User: The target is the RNA-binding protein EIZ39_09855 from Bacillota, possibly a single domain of it: MSYEKVKQATQLTIGMKQTLKAVEQGMVKEVFVAKDADPKVTGKIALLCKEKNIPVEIVDSMKQLGKACGIEVGAATAAILIHE

The starting binder is a nanobody: DVQLVESGGGLVQAGGSLRLSCAASGFTFSSYSIYWGRQAPGKGREWVSGISGSGNFIAYASSVKGRFTISRDNAKNTLYLQMNNLKPEDTALYYCVKAPRDIIFDEGRLSPNWYWGQGTQVTVSS

Predicted starting complex, target first:
Amino acid sequence: MSYEKVKQATQLTIGMKQTLKAVEQGMVKEVFVAKDADPKVTGKIALLCKEKNIPVEIVDSMKQLGKACGIEVGAATAAILIHE
Amino acid sequence: DVQLVESGGGLVQAGGSLRLSCAASGFTFSSYSIYWGRQAPGKGREWVSGISGSGNFIAYASSVKGRFTISRDNAKNTLYLQMNNLKPEDTALYYCVKAPRDIIFDEGRLSPNWYWGQGTQVTVSS
């Protein structure tokens, strides 16, 4: 179910840098974090999302999240943007 | 039909500059992220830079960051790449690539199933 939201989204950021920028700019509807991603990489995003009351969903793996994003590599995190 | 037509390539000495253009048609240009990709002789295709539909999000591959600047003019349906301080290793066929959505990544691969232009050759001599 979580991956279907990512597959259907029209606007995504993928990876820590782009997702952090989007969260800081108030442009994010929901953030996804892969369970097998390094917590040092993903913890900063999770903390910021908690402070800003942005939903965070944990998904099974970086491989599956990257596939859902369409980037053909694994993704530790991704964000669906508010603009739709 | 989607069309992407690259131009602006050429022969330049190391340290020089070139500006590439990509004229787009056949789709709502502002609704999609667009990438520059390249393929050096004897190597696979790699991504170089990407820009979101609005231009608000921009990404660069580490090898070009600080030297290349991507931009878009949505009123003219045109993508640009300003390439400064060119090096021989930048020699490649450069492609304009349309993503199937407005997606921007820090790391990834451009799918061969996305829409690719014919490319414009950049050759950097020492």

Where do they meet?

Advisor: Numbering runs sequentially along each chain, without an antibody scheme. The binder's CDR3 loop pairs backbone to backbone with a target strand at Leu12 and Ile14, and reaches the target loop around Ile71. In CDR2, binder Phe57 rests against target Thr13, Lys21, Ala22 and Met27. All structures and binding outcomes here are computed predictions, not measurements.

User: Call the best design so far the reference. Is a variant with Asp102→Glu and Ile103→Thr a better binder?

Advisor: No, it is predicted to be far poorer. Binder Asp102 hydrogen-bonds to target Gln11, and Ile103 leans on target Leu12. A longer acid and a more polar neighbour may suit that strand badly, but the variant has no reliable pose to confirm this.

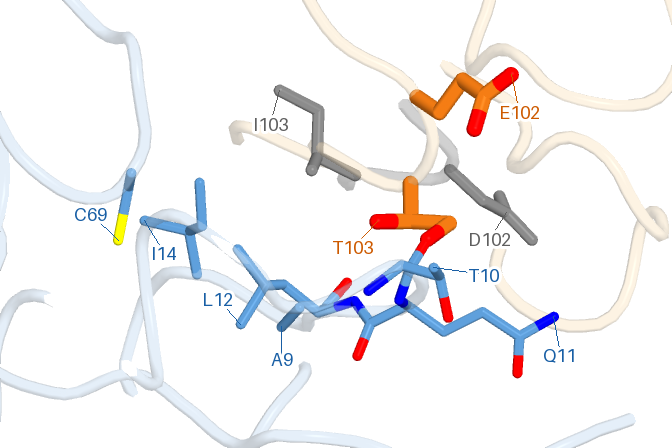
Asp102→Glu and Ile103→Thr near target Gln11 and Leu12, with old side chains gray, new ones orange and target residues blue. Each close-up shows one of several predicted models, with close polar atoms joined by dashes; the discussion ignores those that don't recur across predictions.

User: Which way does affinity move with Asp106→Glu and Gly108→Tyr?

Advisor: Sharply downward, in the prediction. Binder Asp106 hydrogen-bonds to the backbone of target Lys17 and Gln18, while Gly108 only grazes target Ile71 and Val73. Glutamate may overreach or tyrosine may crowd the loop, though the variant cannot be placed with confidence.

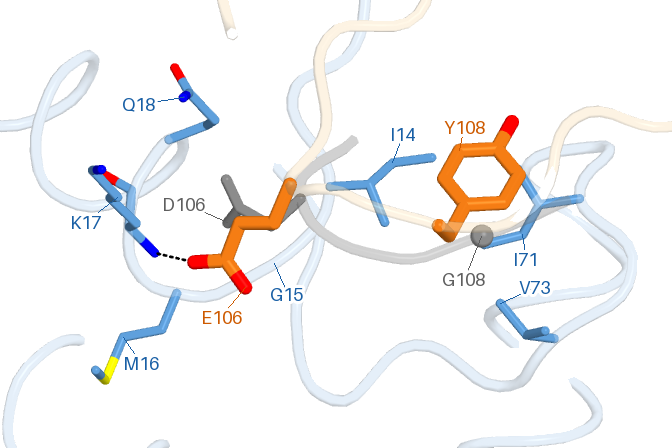
Asp106→Glu and Gly108→Tyr near target Lys17, Gln18, Ile71 and Val73.

User: Tell me what Arg101→Tyr with Asp102→Ser does to affinity.

Advisor: It greatly lowers predicted affinity. Binder Arg101 hydrogen-bonds to the backbone of target Val6, Lys7, Ala9, Ala68 and Cys69. Tyrosine probably cannot reproduce that network, and serine may fall short of target Gln11. No dependable pose emerges.

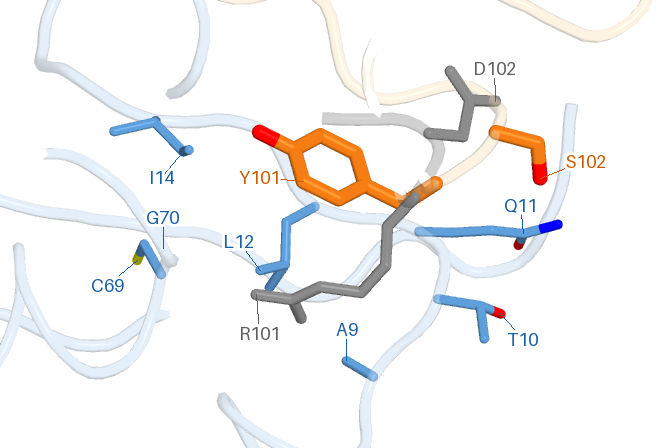
Arg101→Tyr and Asp102→Ser near target Ala9, Gln11 and Cys69.

User: Would one anticipate weaker binding with Phe57→Gln and Gly108→Arg?

Advisor: Yes, much weaker binding is expected. Binder Gln57 hydrogen-bonds to target Gln25 and touches Leu81, but gives up the ring's packing, while binder Arg108 only brushes the target. Neighbouring contacts shift, and binder Arg101 loses its bond to target Lys7. The new polar contacts may not repay the lost burial.

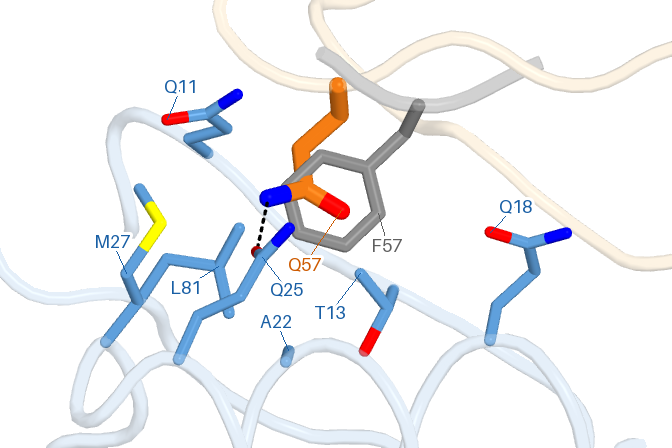
Phe57→Gln near target Ala22, Gln25, Met27 and Leu81.

User: How do Ile104→Val and Ser111→Arg affect the favourability of binding?

Advisor: It is computed to fall steeply. Binder Val104 keeps the strand pairing but no longer reaches target Thr13. Binder Arg111 trades serine's hydrogen bond to target Glu72 for packing and a salt bridge. Either the lost Thr13 contact or the cost of confining a long arginine could be responsible.

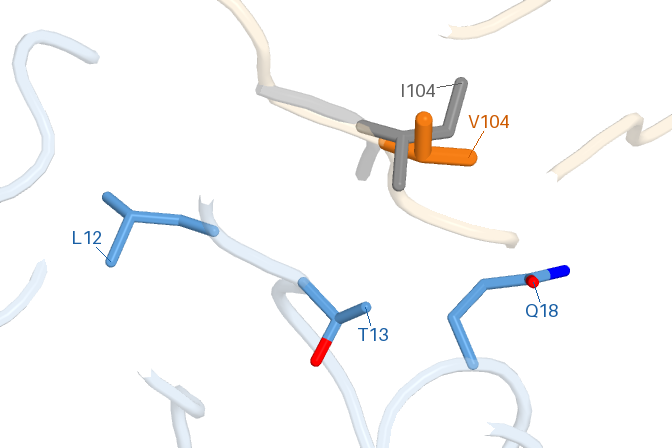
Ile104→Val near target Leu12, Thr13 and Gln18.

User: Do Ile104→Phe and Glu107→Phe make a better binder than the reference?

Advisor: No, a far poorer one is predicted. Binder Ile104 fits against target Thr13 and Gln18, where a ring might be too bulky, and binder Glu107 hardly meets the target. Without a trustworthy pose, the cause stays open.

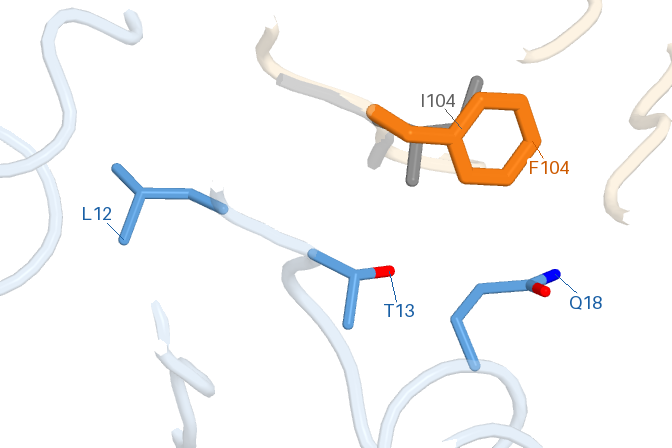
Ile104→Phe near target Leu12, Thr13 and Gln18.

User: Where does affinity go with Ile103→Phe and Asp106→Pro?

Advisor: Far downward, as modelled. Binder Asp106 shares a backbone hydrogen bond with target Ile14, and proline, rigid and lacking an amide hydrogen, could distort that stretch. Binder Phe103 might also crowd target Leu12, but the new contacts are uncertain.

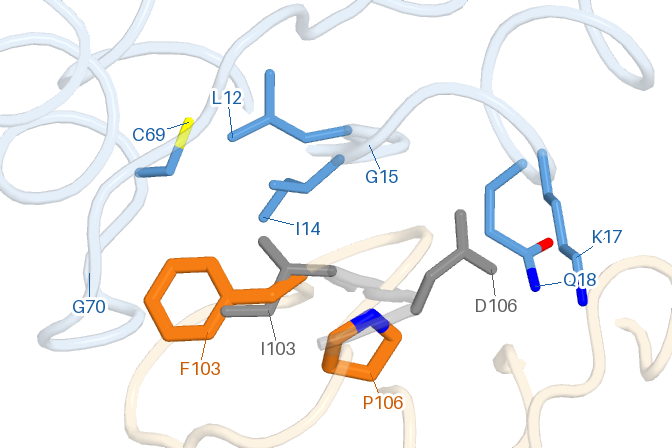
Asp106→Pro and Ile103→Phe, overlaid on the reference pose, near target Leu12, Ile14 and Gln18.

User: What do Arg101→Leu and Gly108→Ile do to affinity?

Advisor: They are predicted to lower it greatly. Leucine's side chain cannot supply arginine's hydrogen bonds to the target backbone, and isoleucine may restrict a loop that glycine leaves flexible. Both are inferences, since no convincing pose is found.

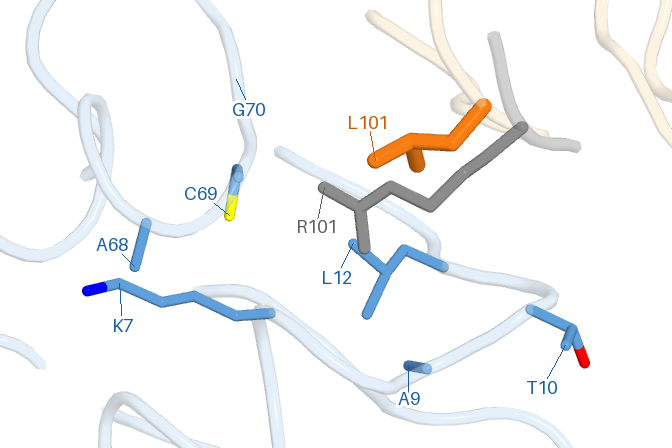
Arg101→Leu near target Lys7, Ala9, Ala68 and Cys69.

User: Should Arg109→Pro with Ser111→Lys bind less well than the reference?

Advisor: Yes, far weaker binding is expected. Binder Arg109 has a backbone hydrogen bond with target Ile71 and lies against Val73, while binder Ser111 hydrogen-bonds to target Glu72. Both replacements merely rest on Glu72, so the missing bonds plausibly matter.

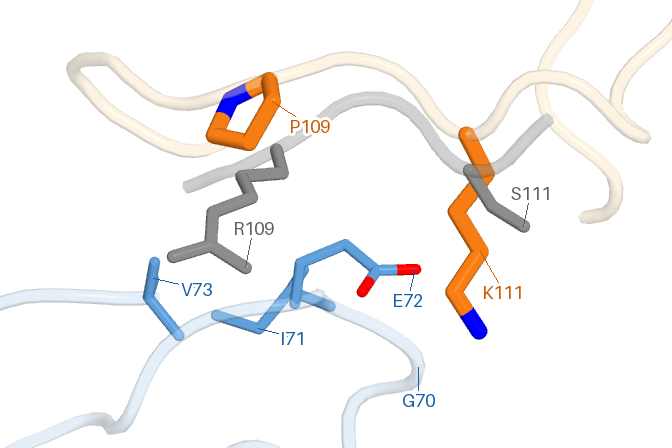
Arg109→Pro and Ser111→Lys near target Ile71, Glu72 and Val73.

User: How does the favourability of binding respond to Ile103→Leu and Asp106→Phe?

Advisor: It goes up in the prediction, and this variant becomes the reference. Binder Leu103 keeps target Leu12 and also reaches Ile14. Binder Phe106 lies on target Gln18 without aspartate's hydrogen bonds. Among other shifts, binder Asn56 gains a bond to target Gln25 and Ile58 loses its bond to target Gln18. Added nonpolar contact may outweigh the losses, though neither edit can be credited alone.

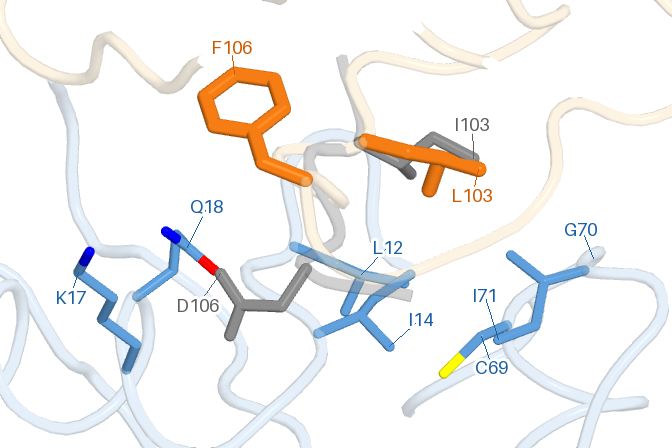
Asp106→Phe and Ile103→Leu near target Leu12, Ile14 and Gln18.

User: Is the binder better if Arg101→Trp and Ser111→Lys are added?

Advisor: No, it is predicted to be much poorer. Tryptophan is unlikely to match arginine's spread of bonds to the target backbone, and binder Lys111 may again forfeit the hydrogen bond to target Glu72. The variant's placement is too uncertain to tell.

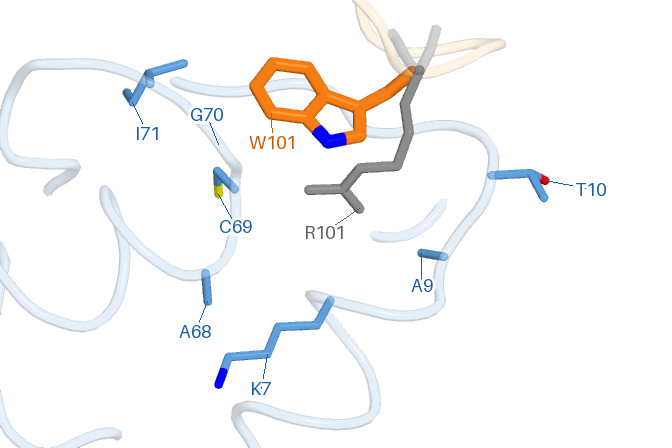
Arg101→Trp, overlaid on the reference pose, near target Lys7, Ala68 and Cys69.

User: In which direction do Ser52→Arg and Leu103→Met move affinity?

Advisor: Steeply downward, by prediction. Binder Ser52 sits just within reach of target Glu84, where arginine offers opposite charge but may lack room. Flexible methionine may also fit target Leu12 and Ile14 less snugly than leucine. No reliable pose settles the matter.

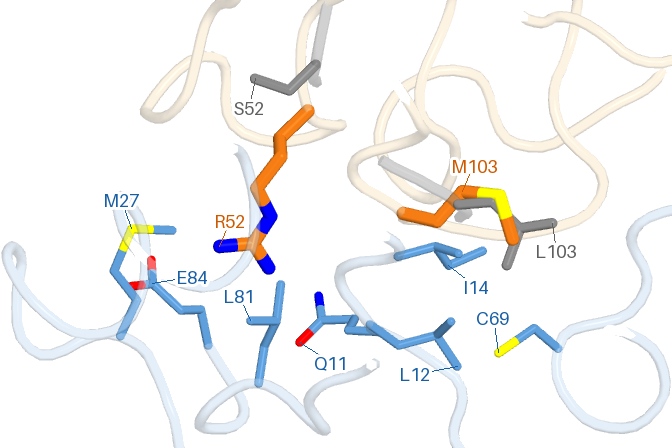
Leu103→Met and Ser52→Arg near target Leu12, Ile14 and Glu84.

User: Tell me what Gly53→Lys and Asn56→Tyr do to affinity.

Advisor: They raise predicted affinity, and both join the reference. Binder Tyr56 keeps the hydrogen bonds to target Lys21 and Gln25 and adds packing against those residues, Met27 and Glu84. Binder Lys53 rests against target Glu84 with a backbone hydrogen bond, where glycine made little contact. Broader CDR2 coverage probably helps, although binder Asp102 loses its backbone bond with target Thr10.

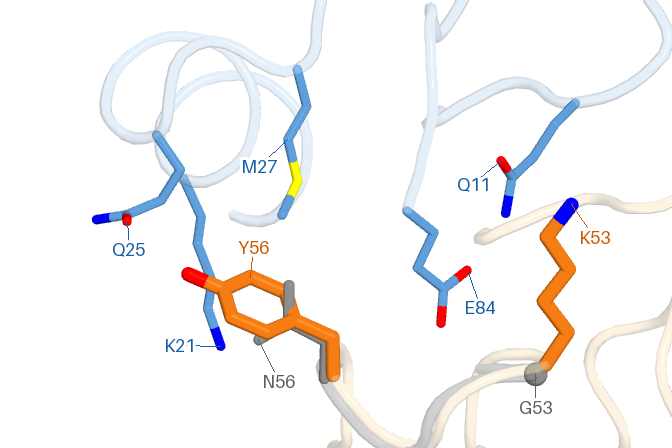
Asn56→Tyr and Gly53→Lys near target Lys21, Gln25, Met27 and Glu84.

User: Would one anticipate weaker binding from Ser54→Asp and Asn113→Gln?

Advisor: Yes, weaker binding is predicted. Binder Ser54 hydrogen-bonds to target Glu84, whereas Asp54 holds no stable contact, perhaps because the acids repel. Binder Ser52 and Lys53 let go of Glu84 too. Binder Gln113 only skims target Glu72, losing asparagine's hydrogen bond.

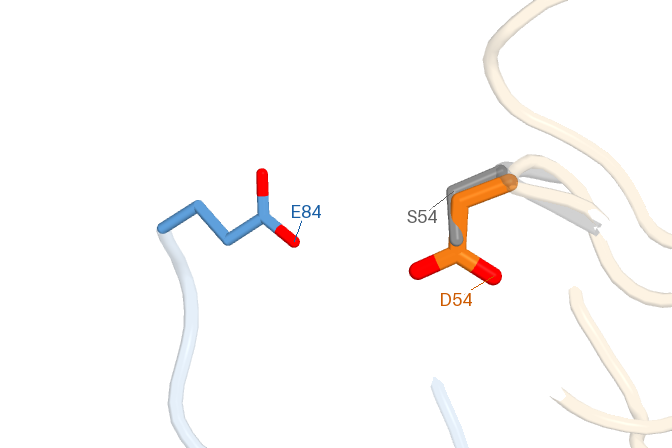
Ser54→Asp near target Glu84.

User: How is the favourability of binding affected by Phe57→Tyr and Ser111→Asn?

Advisor: It is computed to drop a long way. Binder Tyr57 stays on target Lys21, Ala22 and Met27 but leaves Glu84. Binder Asn111 touches target Glu72 without a hydrogen bond, and Phe105 loses target Val73. These modest changes do not fully explain so large a fall.

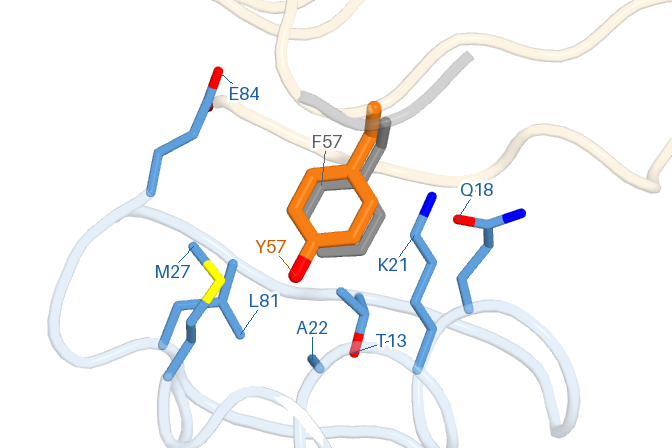
Phe57→Tyr near target Lys21, Ala22, Met27 and Glu84.

User: Does Phe57→Tyr with Asp102→Asn give a better binder than the reference?

Advisor: No, the prediction is far poorer. Asparagine removes a negative charge near target Glu84, but may alter the bond to target Gln11, and no firm pose is available. Both variants with binder Tyr57 fare badly, hinting that its hydroxyl is unwelcome, though neither isolates it.

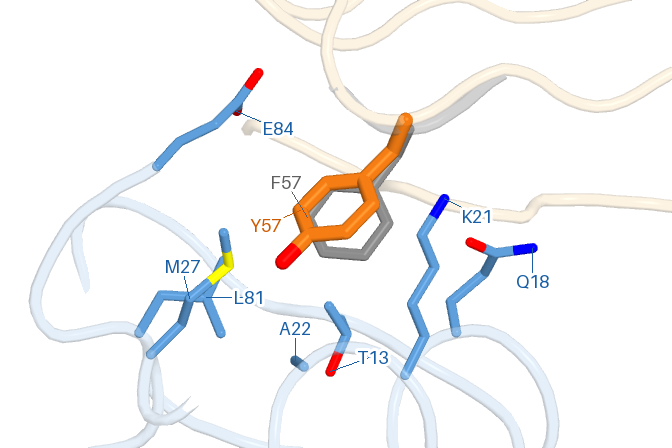
Phe57→Tyr, overlaid on the reference pose, near target Lys21, Ala22 and Met27.

User: Which way does affinity move with Ser52→Phe and Tyr56→Ile?

Advisor: Strongly downward, as modelled. Phenylalanine lacks the hydroxyl that lets binder Ser52 bond to target Glu84, and isoleucine probably cannot span target Lys21, Gln25 and Met27 as tyrosine does. The new arrangement is unresolved.

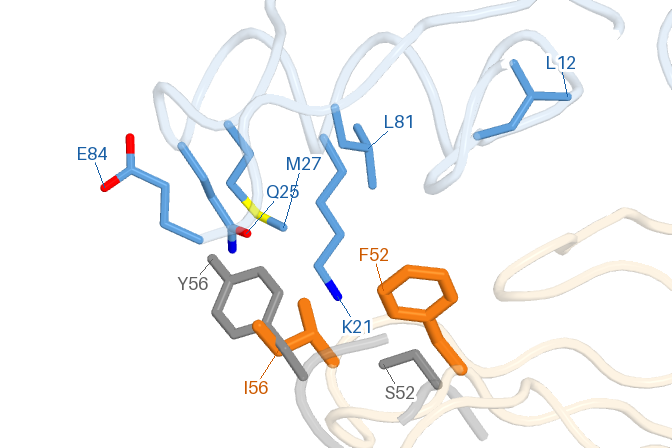
Tyr56→Ile and Ser52→Phe near target Lys21, Gln25, Met27 and Glu84.

User: Which design comes out best?

Advisor: The one carrying Gly53→Lys, Asn56→Tyr, Ile103→Leu and Asp106→Phe. It is predicted to bind far better than the start, with a confidently modelled interface.

Its sequence is: DVQLVESGGGLVQAGGSLRLSCAASGFTFSSYSIYWGRQAPGKGREWVSGISKSGYFIAYASSVKGRFTISRDNAKNTLYLQMNNLKPEDTALYYCVKAPRDLIFFEGRLSPNWYWGQGTQVTVSS

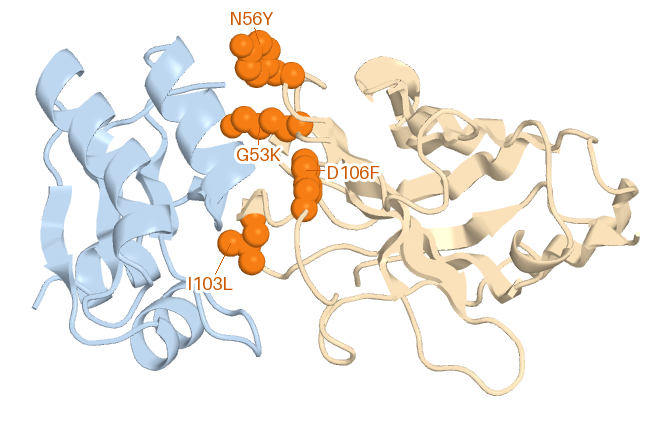
The final complex, with the target pale blue, the binder pale orange and side chains that differ from the start as orange spheres.

User: What does this target want from a binder?

Advisor: The predictions favour a CDR3 paired with the target strand at Leu12 and Ile14. Binder Arg101 bonds to the target backbone, Asp102 bonds to target Gln11, and Leu103, Ile104 and Phe105 supply hydrophobic packing. Binder position 106 need not be acidic, although Phe106 shows no clear contact in the final model. Short polar side chains at binder 111 and 113 suit target Glu72.

In CDR2, they favour aromatic Tyr56 and Phe57 over target Lys21 and Met27, with binder Ser52, Lys53 and Ser54 gathered around target Glu84.

They disfavour replacing binder Arg101, Asp102 or Phe57, resizing 104, enlarging 52, 108 or 111, placing an acid at 54, or putting proline at 106 or 109. Because the edits come in pairs, each of these cautions is an inference.